Target: nucleotide exchange factor GrpE, from *Buchnera aphidicola* (the sequence may be one domain of it): MNFKKENINTDILKESKMYLKNKNYISILELKKKKLKEKLLDIKKKNQVLLKNFNTKIYKKLELTYKFSLEKIILSILPILDSLEIACKSIQNYPEYKEIYKKLLKNNIFFRDILLKNNIKIIEETNVLFDPLIHQAMFLKKTKHFKKNYVVEIIQKGYILHNRLLRAAMVSVSTN
Starting binder, 64 residues: NLKDFLIKVAEYYEGIPEDLEKLIKMQKDPDSDEKEIEKIQEKLQSGIKEERKEAKKVEKELKK

Structure prediction before any mutation:
């Protein structure tokens, strides 16, 4: 009776120590798991911020590249626009060229729509005060129809991309 | 000769507005084919060279 009772008590104590040791080990593992999950979440957040900043930098560089590329394209087209304007002026008063004139005018309208859609302003107004920032005076013209130092005639149209001058308009200016 | 010049000018300009619009649109698209962009740019530049050639012909005839 005492023999079996002492052996049973020793076995119960051993199992209790093992249970407590395992319980402490599980608690340590759960704490480590929690810490690793927190570190993973922190790394994930830092990576999302890095990706967002990188994407912002790439889009900004692409926008700048596009802006410079559009300027180069438009500068290369300006001689074509000038030639079209001259052709239209040369034939507008000749009825025998009416169909060709309509075709050239349609193309000119199409070009203007493309320029306006892309934030390109055309410097083509007459009867405005001469502005040396956007005009280049090629001739002085004596006329009573315009005030002194006003633009009388557009010799060659000027162009502005957003707020950047691509080409000044060549104009005649009144001396009144 | 003036009529022939004007016909060539009209033919030259007929497709250029579409080419310009296409070129601008392709510059906005990062997936655009660079070889096709170069092809359109060369077409536009060759048109300028052709116009100068025709202008020289007209100038030569006017000197007669």
């Amino acid at each position: 009776m005492n023999f079996k009772k002492e052996n049973i008590n020793t076995d119960i104590l051993k199992e209790s120590k093992m249970y407590l040791k395992n319980k402490n080990y599980i608690s340590i593992l759960e704490l480590k798991k929690k810490k690793l999950k927190e570190k993973l979440l922190d790394i994930k957040k830092k990576n999302q911020v890095l990706l967002k900043n990188f994407n912002t930098k790439i889009y900004k560089k692409l926008e700048l590249t596009y802006k410079f590329s559009l300027e180069k394209i438009i500068l290369s087209i300006l001689p074509i626009l000038d030639s079209l304007e001259i052709a239209c002026k040369s034939i507008q008063n000749y009825p025998e060229y009416k169909e060709i004139y309509k075709k050239l005018l349609k193309n000119n309208i199409f070009f203007r729509d493309i320029l306006l859609k892309n934030n390109i302003k055309i410097i083509e107004e007459t009867n405005v005060l001469f502005d040396p920032l956007i005009h280049q005076a090629m001739f002085l013209k004596k006329t009573k129809h315009f005030k002194k130092n006003y633009v009388v005639e557009i010799i060659q149209k000027g162009y502005i991309l957003h707020n950047r001058l691509l080409r000044a308009a060549m104009v005649s200016v009144s001396t009144n | 000769n003036l009529k022939d010049f004007l016909i060539k000018v009209a033919e030259y300009y007929e497709g250029i507005p579409e080419d310009l619009e296409k070129l601008i649109k392709m510059q906005k698209d990062p997936d655009s084919d660079e070889k096709e962009i170069e092809k359109i740019q060369e077409k536009l530049q060759s048109g300028i060279k052709e116009e100068r050639k025709e202008a020289k012909k007209v100038e030569k005839e006017l000197k007669k």

Every structure and every outcome below is computed from models of the interface; none is measured at the bench.

## Round 1: positions 6, 13, 18 and 44

The working design is, for now, the starting one, and the model finds no reliable placement for it on the target. What its residues touch is therefore unknown. What happens if four of them change at once: leucine 6 to phenylalanine, tyrosine 13 to arginine and glutamate 18 to aspartate on the binder's first helix, and leucine 44 to tyrosine on its second?

Predicted binding is reduced. The variant has no reliable placement either, so no contacts explain the drop, and the four changes can't be told apart. None is kept.

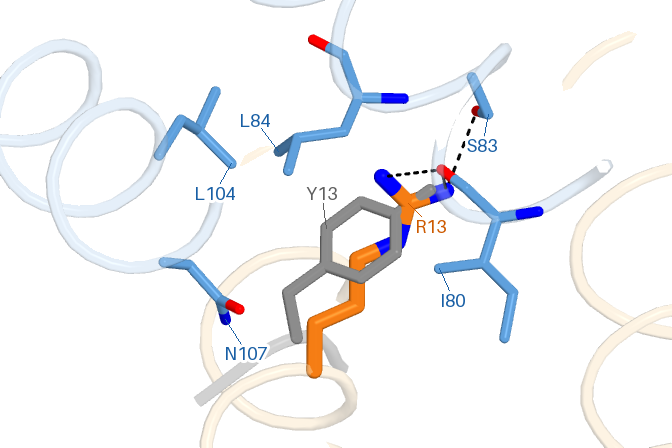
Tyrosine 13 to arginine, with the old side chain in gray, the new one in orange and the target's Ile80, Ser83, Leu84, Leu104 and Asn107 in blue. Only one of the repeated predictions is pictured each time, with dashes for its possible hydrogen bonds; the description keeps to bonds found in a majority of the models.

## Round 2: position 60

Lysine 60 sits late in the second helix, and its surroundings are still unknown. Does the binder need this long, charged side chain, or will lysine 60 to alanine do as well?

Predicted binding is unchanged, and the working design stays as it was. Alanine 60 has no lasting contact with the target, which suggests that this position lies outside the interface.

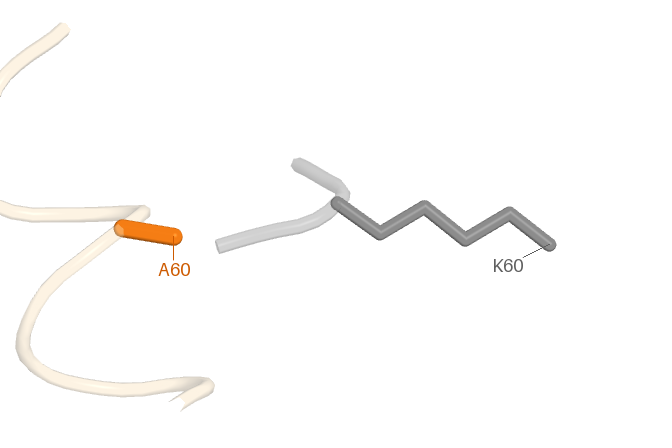
Lysine 60 to alanine, with the old binder laid onto the new pose; no target residue is close enough to be drawn.

## Round 3: positions 3, 6 and 21

Three changes fall on the first helix: lysine 3 to valine, leucine 6 to methionine and glutamate 21 to glutamine. Two charges disappear, and one greasy side chain replaces another. With the old contacts still unresolved, does the trio matter?

Predicted affinity stays about the same, and the trio is dropped. The placement remains uncertain, so the contacts can't say whether the changes are harmless or offset one another.

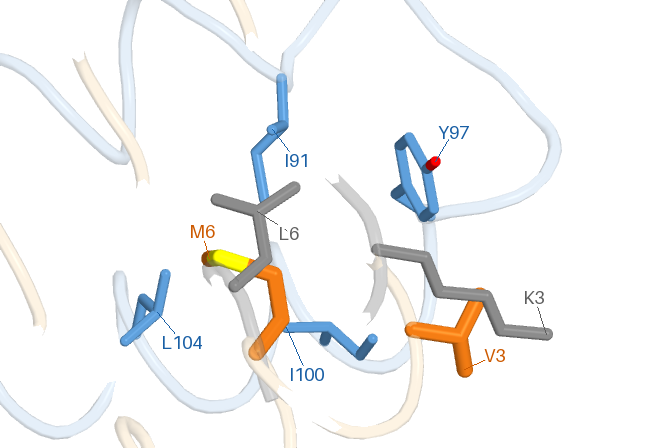
Leucine 6 to methionine and lysine 3 to valine, with the target's Ile91, Tyr97, Ile100 and Leu104.

## Round 4: position 13

Position 13 returns, this time alone: tyrosine 13 to serine. A large aromatic side chain gives way to a small polar one, and the old residue's contacts are still unknown. Is the bulk worth more than the space?

The variant is predicted to bind far better, and serine 13 joins the working design. The model now places the binder with confidence, and serine 13 hydrogen-bonds to the target's Asn107. A small polar residue probably fits here where the larger tyrosine doesn't.

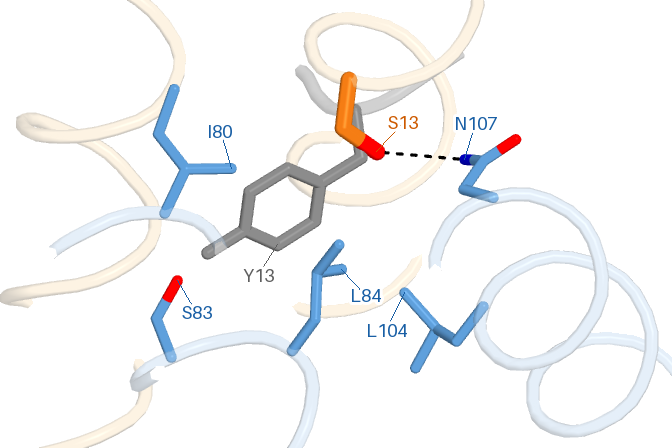
Tyrosine 13 to serine, with the target's Ile80, Ser83, Leu84, Leu104 and Asn107.

## Round 5: position 21

Glutamate 21, on the first helix, packs against the target's Ile114 and forms a salt bridge with its Lys117. Glutamate 21 to aspartate keeps the charge but shortens the side chain. Can the shorter acid still do the job?

Predicted binding is unchanged, so glutamate 21 stays for now. Aspartate 21 makes the same two contacts, while a few contacts elsewhere come and go. The negative charge facing Lys117 is probably what the two acids share.

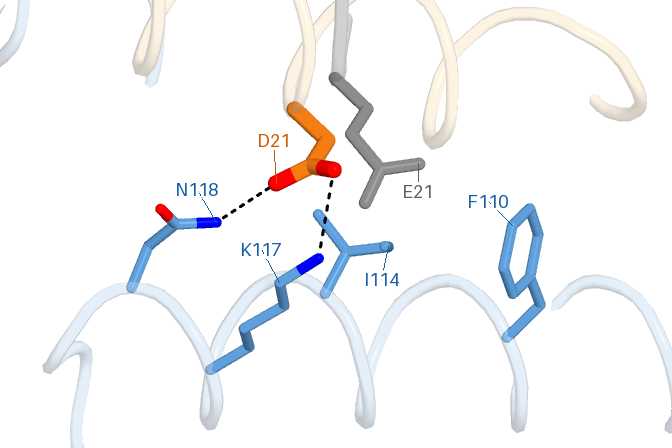
Glutamate 21 to aspartate, with the target's Phe110, Ile114, Lys117 and Asn118.

## Round 6: positions 21, 25, 27 and 52

Glutamate 21 to aspartate comes back with company: lysine 25 to aspartate, glutamine 27 to methionine and arginine 52 to glutamine. Lysine 25 has no lasting target contact. Glutamine 27 hydrogen-bonds to the target's Ser69. Arginine 52, on the second helix, packs on Pro79 and hydrogen-bonds to its backbone. What does the set do together?

Predicted affinity increases, and all four changes are carried forward. Aspartate 25 gains a salt bridge with the target's Lys117, and methionine 27 trades its hydrogen bond for packing on Phe68, Ser69, Leu70 and Ile73. Glutamine 52 keeps both old contacts, and the binder's glutamine 45 now hydrogen-bonds to Ser76. Added opposite charge and greasy contact may help, but only aspartate 21 has been tried alone, without effect.

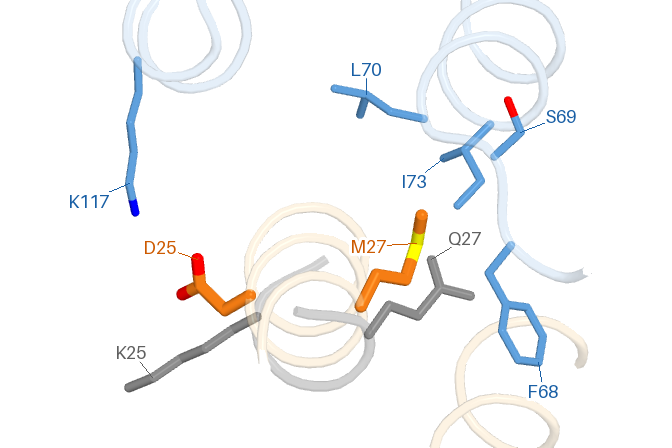
Glutamine 27 to methionine and lysine 25 to aspartate, with the target's Phe68, Ser69, Leu70, Ile73 and Lys117.

## Round 7: position 48

Isoleucine 48, on the second helix, packs on the target's Ser76, Ile77 and Ile80. Would a longer, more flexible greasy side chain serve better, as in isoleucine 48 to methionine?

It makes no predicted difference, and isoleucine stays. Methionine 48 still covers Ile77 and Ile80 but leaves Ser76, and glutamine 45 loses its hydrogen bond there. Both side chains are hydrophobic, which may be what counts most here.

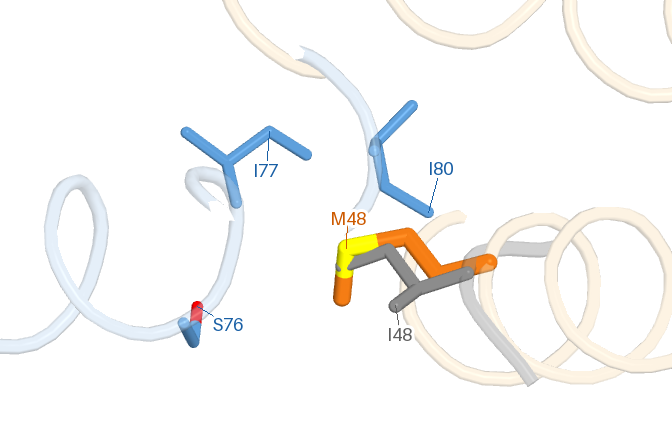
Isoleucine 48 to methionine, with the target's Ser76, Ile77 and Ile80.

## Round 8: position 39

Lysine 39 is on the second helix and has no lasting contact with the target. Does lysine 39 to alanine change anything?

Predicted affinity holds steady, and lysine stays. Alanine 39 has no lasting contact either, so the position probably lies off the interface.

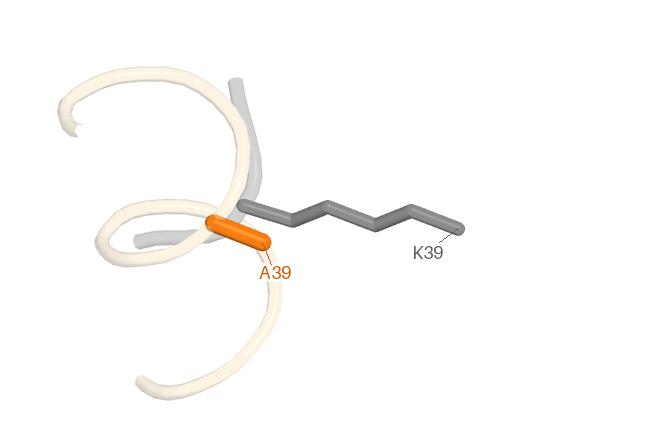
Lysine 39 to alanine; no target residue is close enough to be drawn.

## Round 9: positions 34, 41 and 52

Can greasy residues replace polar ones along the second helix? The changes are glutamate 34 to isoleucine, glutamine 41 to isoleucine and glutamine 52 to leucine. Glutamate 34 packs on the target's Lys67 and Phe68 and has a salt bridge with Lys67, though the target's Glu63 is close by. Glutamine 41 only brushes Phe68. Glutamine 52 packs on Pro79 and hydrogen-bonds to its backbone.

The trio is predicted to bind far worse, and none of it is kept. Isoleucine 41 gains packing on Ile73 and leucine 52 on Ile80, but the salt bridge and the hydrogen bond are gone. Losing those polar contacts may outweigh the new packing, though the three changes aren't separated.

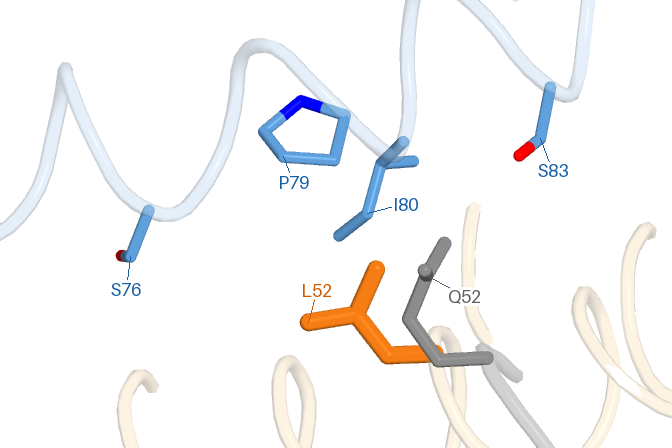
Glutamine 52 to leucine, with the target's Ser76, Pro79, Ile80 and Ser83.

## Round 10: positions 31, 37 and 51

Here every replacement is close to the original: aspartate 31 to asparagine in the loop, then isoleucine 37 to valine and glutamate 51 to aspartate on the second helix. Aspartate 31 makes only slight contact with the target's Lys57, isoleucine 37 packs on Phe68, and glutamate 51 packs on Ile80 and hydrogen-bonds to Ser83. Are such small steps safe?

Predicted affinity is lower, and the working design stands. Asparagine 31 and valine 37 have no lasting contact, and aspartate 51 keeps Ile80 but loses Ser83. The shorter side chains at 37 and 51 may simply reach less far, though the share of each change is unknown.

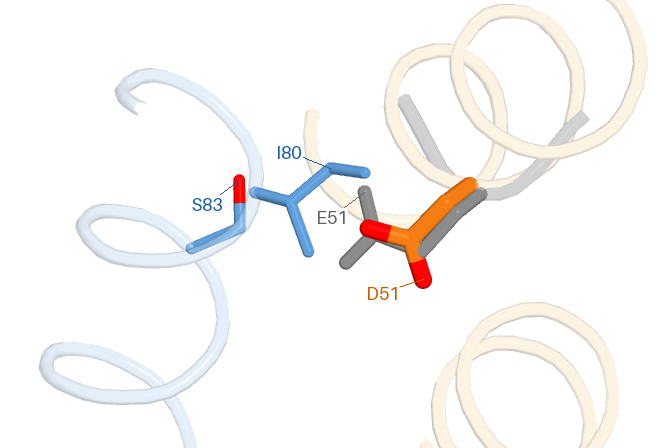
Glutamate 51 to aspartate, with the target's Ile80 and Ser83.

## Round 11: positions 6, 18, 20 and 23

Four changes land on the first helix: leucine 6 to phenylalanine, glutamate 18 to phenylalanine, leucine 20 to proline and leucine 23 to methionine. Leucine 6 packs on the target's Ile91 and Tyr97, glutamate 18 on Phe110, leucine 20 on Ile77, Phe111 and Ile114, and leucine 23 on Ile73. How much rearrangement does this face accept?

Predicted binding is greatly reduced, and all four are dropped. The model no longer finds a reliable placement, so there are no new contacts to compare. Proline generally fits poorly within a helix and may contribute, but the round can't isolate it.

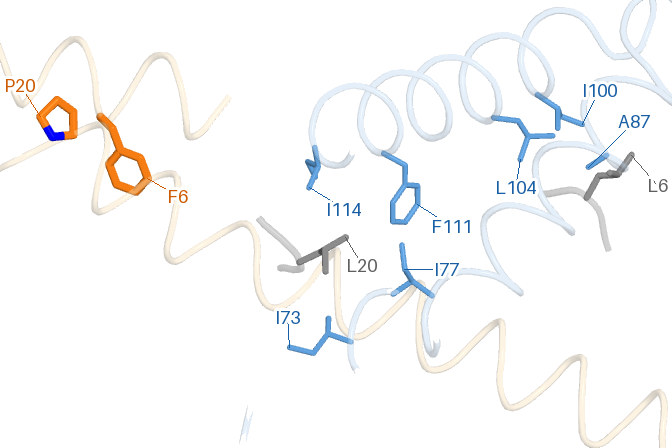
Leucine 6 to phenylalanine and leucine 20 to proline, laid onto the earlier design's pose, with the target's Ile73, Ile77, Ala87, Ile100, Leu104, Phe111 and Ile114.

## Round 12: position 21

Aspartate 21 packs on the target's Ile114 and has a salt bridge with Lys117. Aspartate 21 to serine removes the charge. Is that charge needed?

Predicted binding is unchanged, and aspartate stays. Serine 21 keeps Ile114 but loses the salt bridge. The working design's aspartate 25 also pairs with Lys117, which may cover the loss.

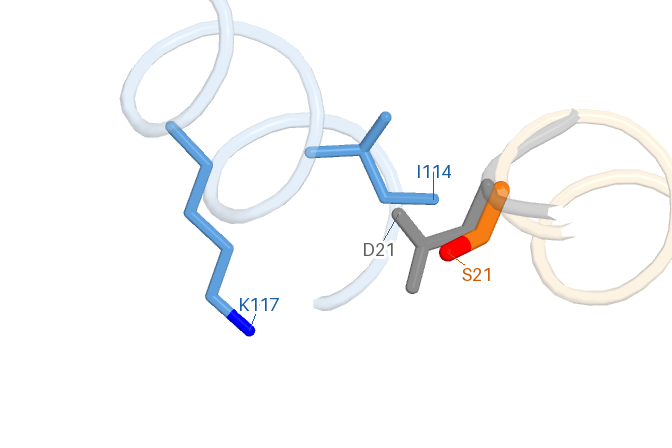
Aspartate 21 to serine, with the target's Ile114 and Lys117.

## Round 13: positions 30, 37, 51 and 59

Proline 30 to methionine alters the loop, while isoleucine 37 to leucine, glutamate 51 to aspartate and glutamate 59 to aspartate alter the second helix. Proline 30 lightly meets the target's Lys60 and Leu64, and glutamate 59 its Ile86. Isoleucine 37 packs on Phe68; glutamate 51 packs on Ile80 and hydrogen-bonds to Ser83. Does the interface tolerate all four?

The variant is predicted to bind far worse, and nothing is carried forward. Its placement is no longer reliable, so the contacts can't show which change is to blame.

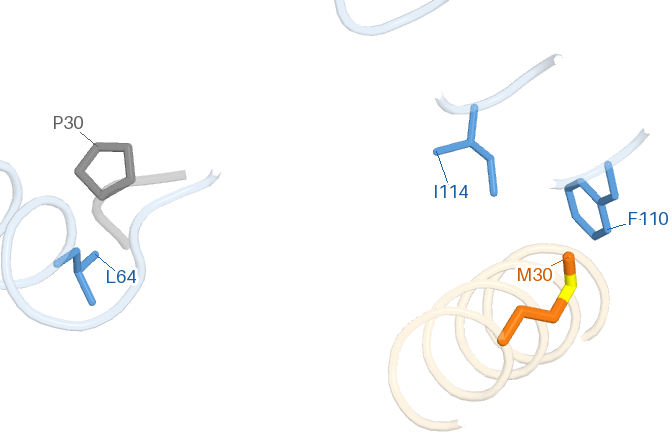
Proline 30 to methionine, laid onto the earlier design's pose, with the target's Leu64, Phe110 and Ile114.

## Round 14: position 24

Isoleucine 24, on the first helix, packs on the target's Leu70 and Asn118. Does the shape of the greasy side chain matter, or is isoleucine 24 to leucine an even swap?

Predicted affinity is essentially the same, and isoleucine stays. Leucine 24 packs on the same two residues, as might be expected from side chains of equal size and similar greasiness.

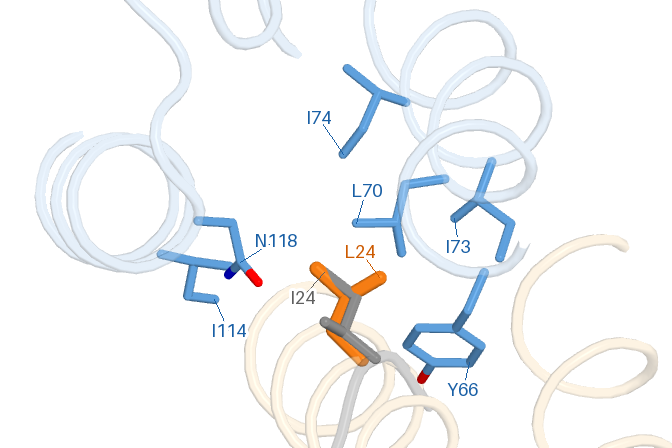
Isoleucine 24 to leucine, with the target's Tyr66, Leu70, Ile73, Ile74, Ile114 and Asn118.

## Round 15: positions 2, 10, 45 and 51

On the first helix, leucine 2 to proline and alanine 10 to arginine; on the second, glutamine 45 to asparagine and glutamate 51 to leucine. Leucine 2 lightly touches the target's Tyr97, and alanine 10 packs on Leu104. Glutamine 45 hydrogen-bonds to Ser76, and glutamate 51 to Ser83 while packing on Ile80. What does the combination cost or gain?

Predicted affinity decreases sharply, and the working design is kept. Arginine 10 sits near the target's Lys103, where like charges should repel. The hydrogen bonds from positions 45 and 51 are lost, as are contacts elsewhere. No single change can be blamed.

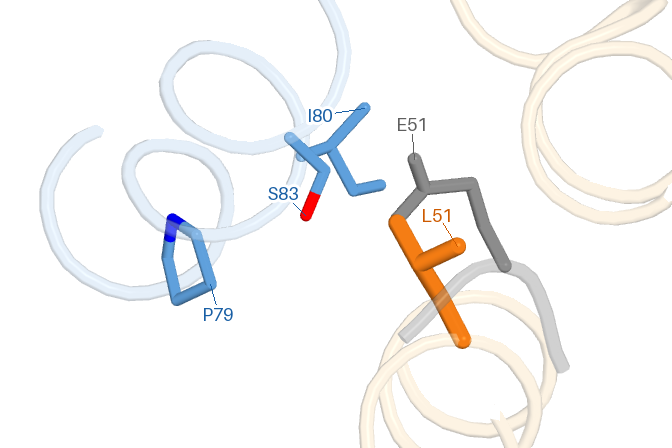
Glutamate 51 to leucine, with the target's Pro79, Ile80 and Ser83.

## Round 16: positions 10, 17 and 62

Alanine 10 to valine and proline 17 to alanine fall on the first helix, and leucine 62 to phenylalanine near the end of the second. Alanine 10 packs on the target's Leu104, proline 17 on Phe110 and Phe111, and leucine 62 on Ser90. Is there room for more bulk at 10 and 62, and less at 17?

Predicted binding is improved, and all three changes join the working design. Valine 10 also packs on Lys103, and its backbone hydrogen-bonds to Asn107. Phenylalanine 62 adds Ile91, while alanine 17 keeps both old contacts. The larger greasy side chains at 10 and 62 may help by covering more of the target, but the changes aren't separated.

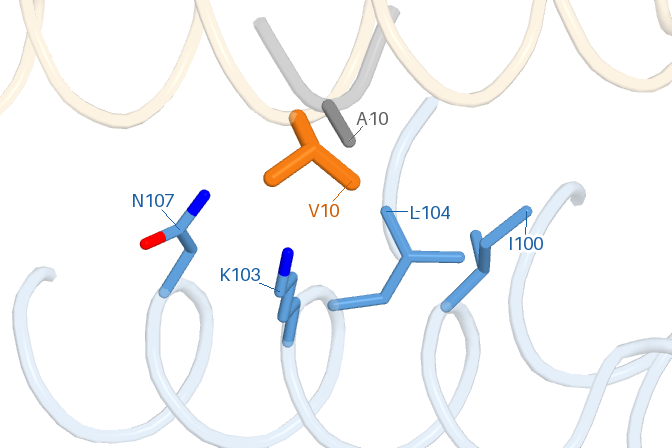
Alanine 10 to valine, with the target's Ile100, Lys103, Leu104 and Asn107.

## Round 17: positions 17, 20, 28 and 45

The first helix takes alanine 17 to valine, leucine 20 to tyrosine and lysine 28 to arginine; the second takes glutamine 45 to methionine. Alanine 17 packs on the target's Phe110 and Phe111, and leucine 20 on Ile77, Phe111 and Ile114. Lysine 28 packs on Tyr66 and hydrogen-bonds to Asn118, and glutamine 45 hydrogen-bonds to Ser76. Can this side take larger residues?

Predicted affinity is much lower, and none of the four is kept. Valine 17 holds its contacts, but tyrosine 20 exchanges Phe111 for Ile73, and the hydrogen bonds from 28 and 45 disappear. Tyrosine's extra size may disturb the packing, though the round doesn't test it alone.

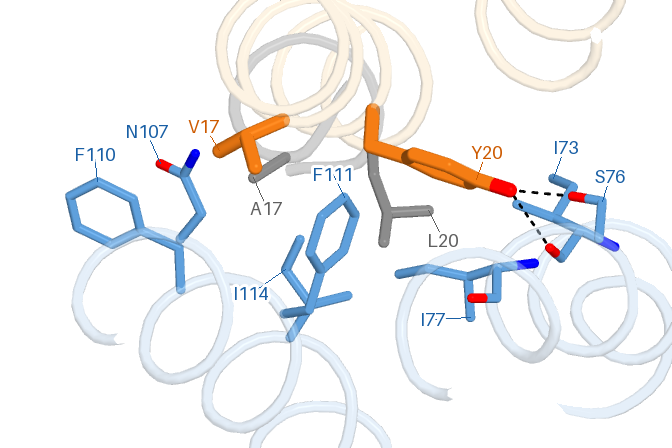
Leucine 20 to tyrosine and alanine 17 to valine, with the target's Ile73, Ser76, Ile77, Asn107, Phe110, Phe111 and Ile114.

## Round 18: position 10

Valine 10 packs on the target's Lys103 and Leu104, and its backbone hydrogen-bonds to Asn107. Valine 10 to threonine keeps much the same size but adds polarity. Does that matter?

Predicted binding is unchanged, and valine stays. Threonine 10 makes all the same contacts, which suggests that size matters more here than greasiness.

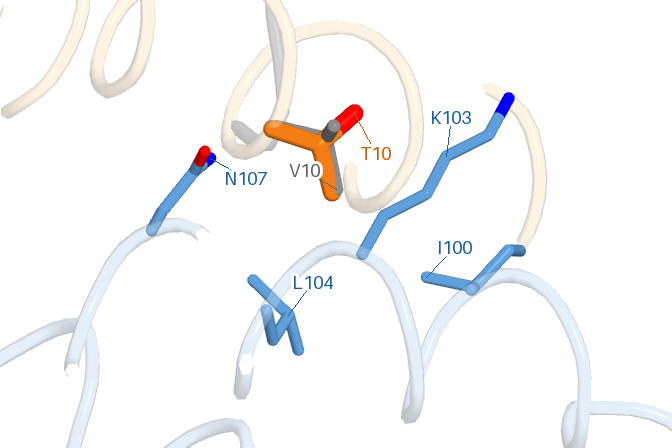
Valine 10 to threonine, with the target's Ile100, Lys103, Leu104 and Asn107.

## The design that comes out ahead

The best design is the one formed in round 16. It carries serine 13, aspartate 21, aspartate 25, methionine 27, glutamine 52, valine 10, alanine 17 and phenylalanine 62, and is predicted to bind far better than the start.

Final binder: NLKDFLIKVVEYSEGIAEDLDKLIDMMKDPDSDEKEIEKIQEKLQSGIKEEQKEAKKVEKEFKK

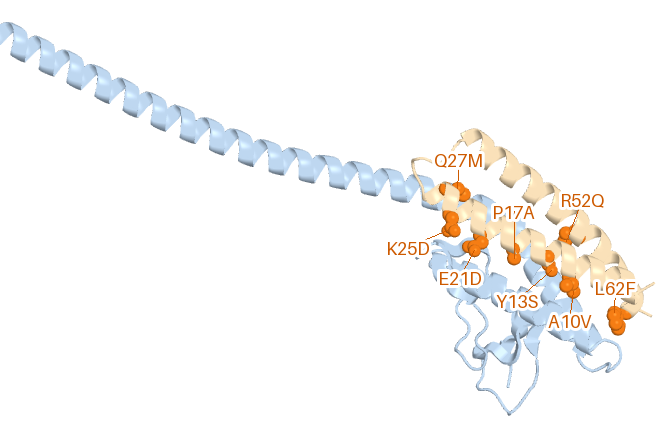
The whole final complex, with the target in pale blue, the binder in pale orange and the side chains that differ from the start as orange spheres.

## What this target wants from a binder

The predictions favor two helices that lay greasy side chains on the target's hydrophobic surface, with polar contacts among them. On the first helix, leucines 6, 20 and 23, isoleucines 16 and 24 and methionine 27 carry much of the packing. Position 24 accepts leucine equally well. Phenylalanine at 6 and proline or tyrosine at 20 appear only in groups that do worse.

Position 13 gives the clearest lesson, because it is tested alone: small, polar serine is strongly favored over tyrosine. Position 10 suits valine or threonine, while arginine, close to the target's Lys103, appears only in a losing group. Near Lys117, acids at 21 and 25 are a sensible choice, yet 21 also tolerates serine.

On the second helix, isoleucine or methionine suits position 48, and phenylalanine at 62 belongs to a group that gains. Glutamine 45, glutamate 51 and glutamine 52 supply hydrogen bonds. Every replacement tried at 45 and 51, and leucine at 52, loses that bond in a group that does worse, so keeping these residues is the cautious choice, not a proven need. Positions 39 and 60 seem free to vary.

What the predictions advise against is trading polar contacts for grease, placing positive charge beside Lys103, and changing several contact residues at once.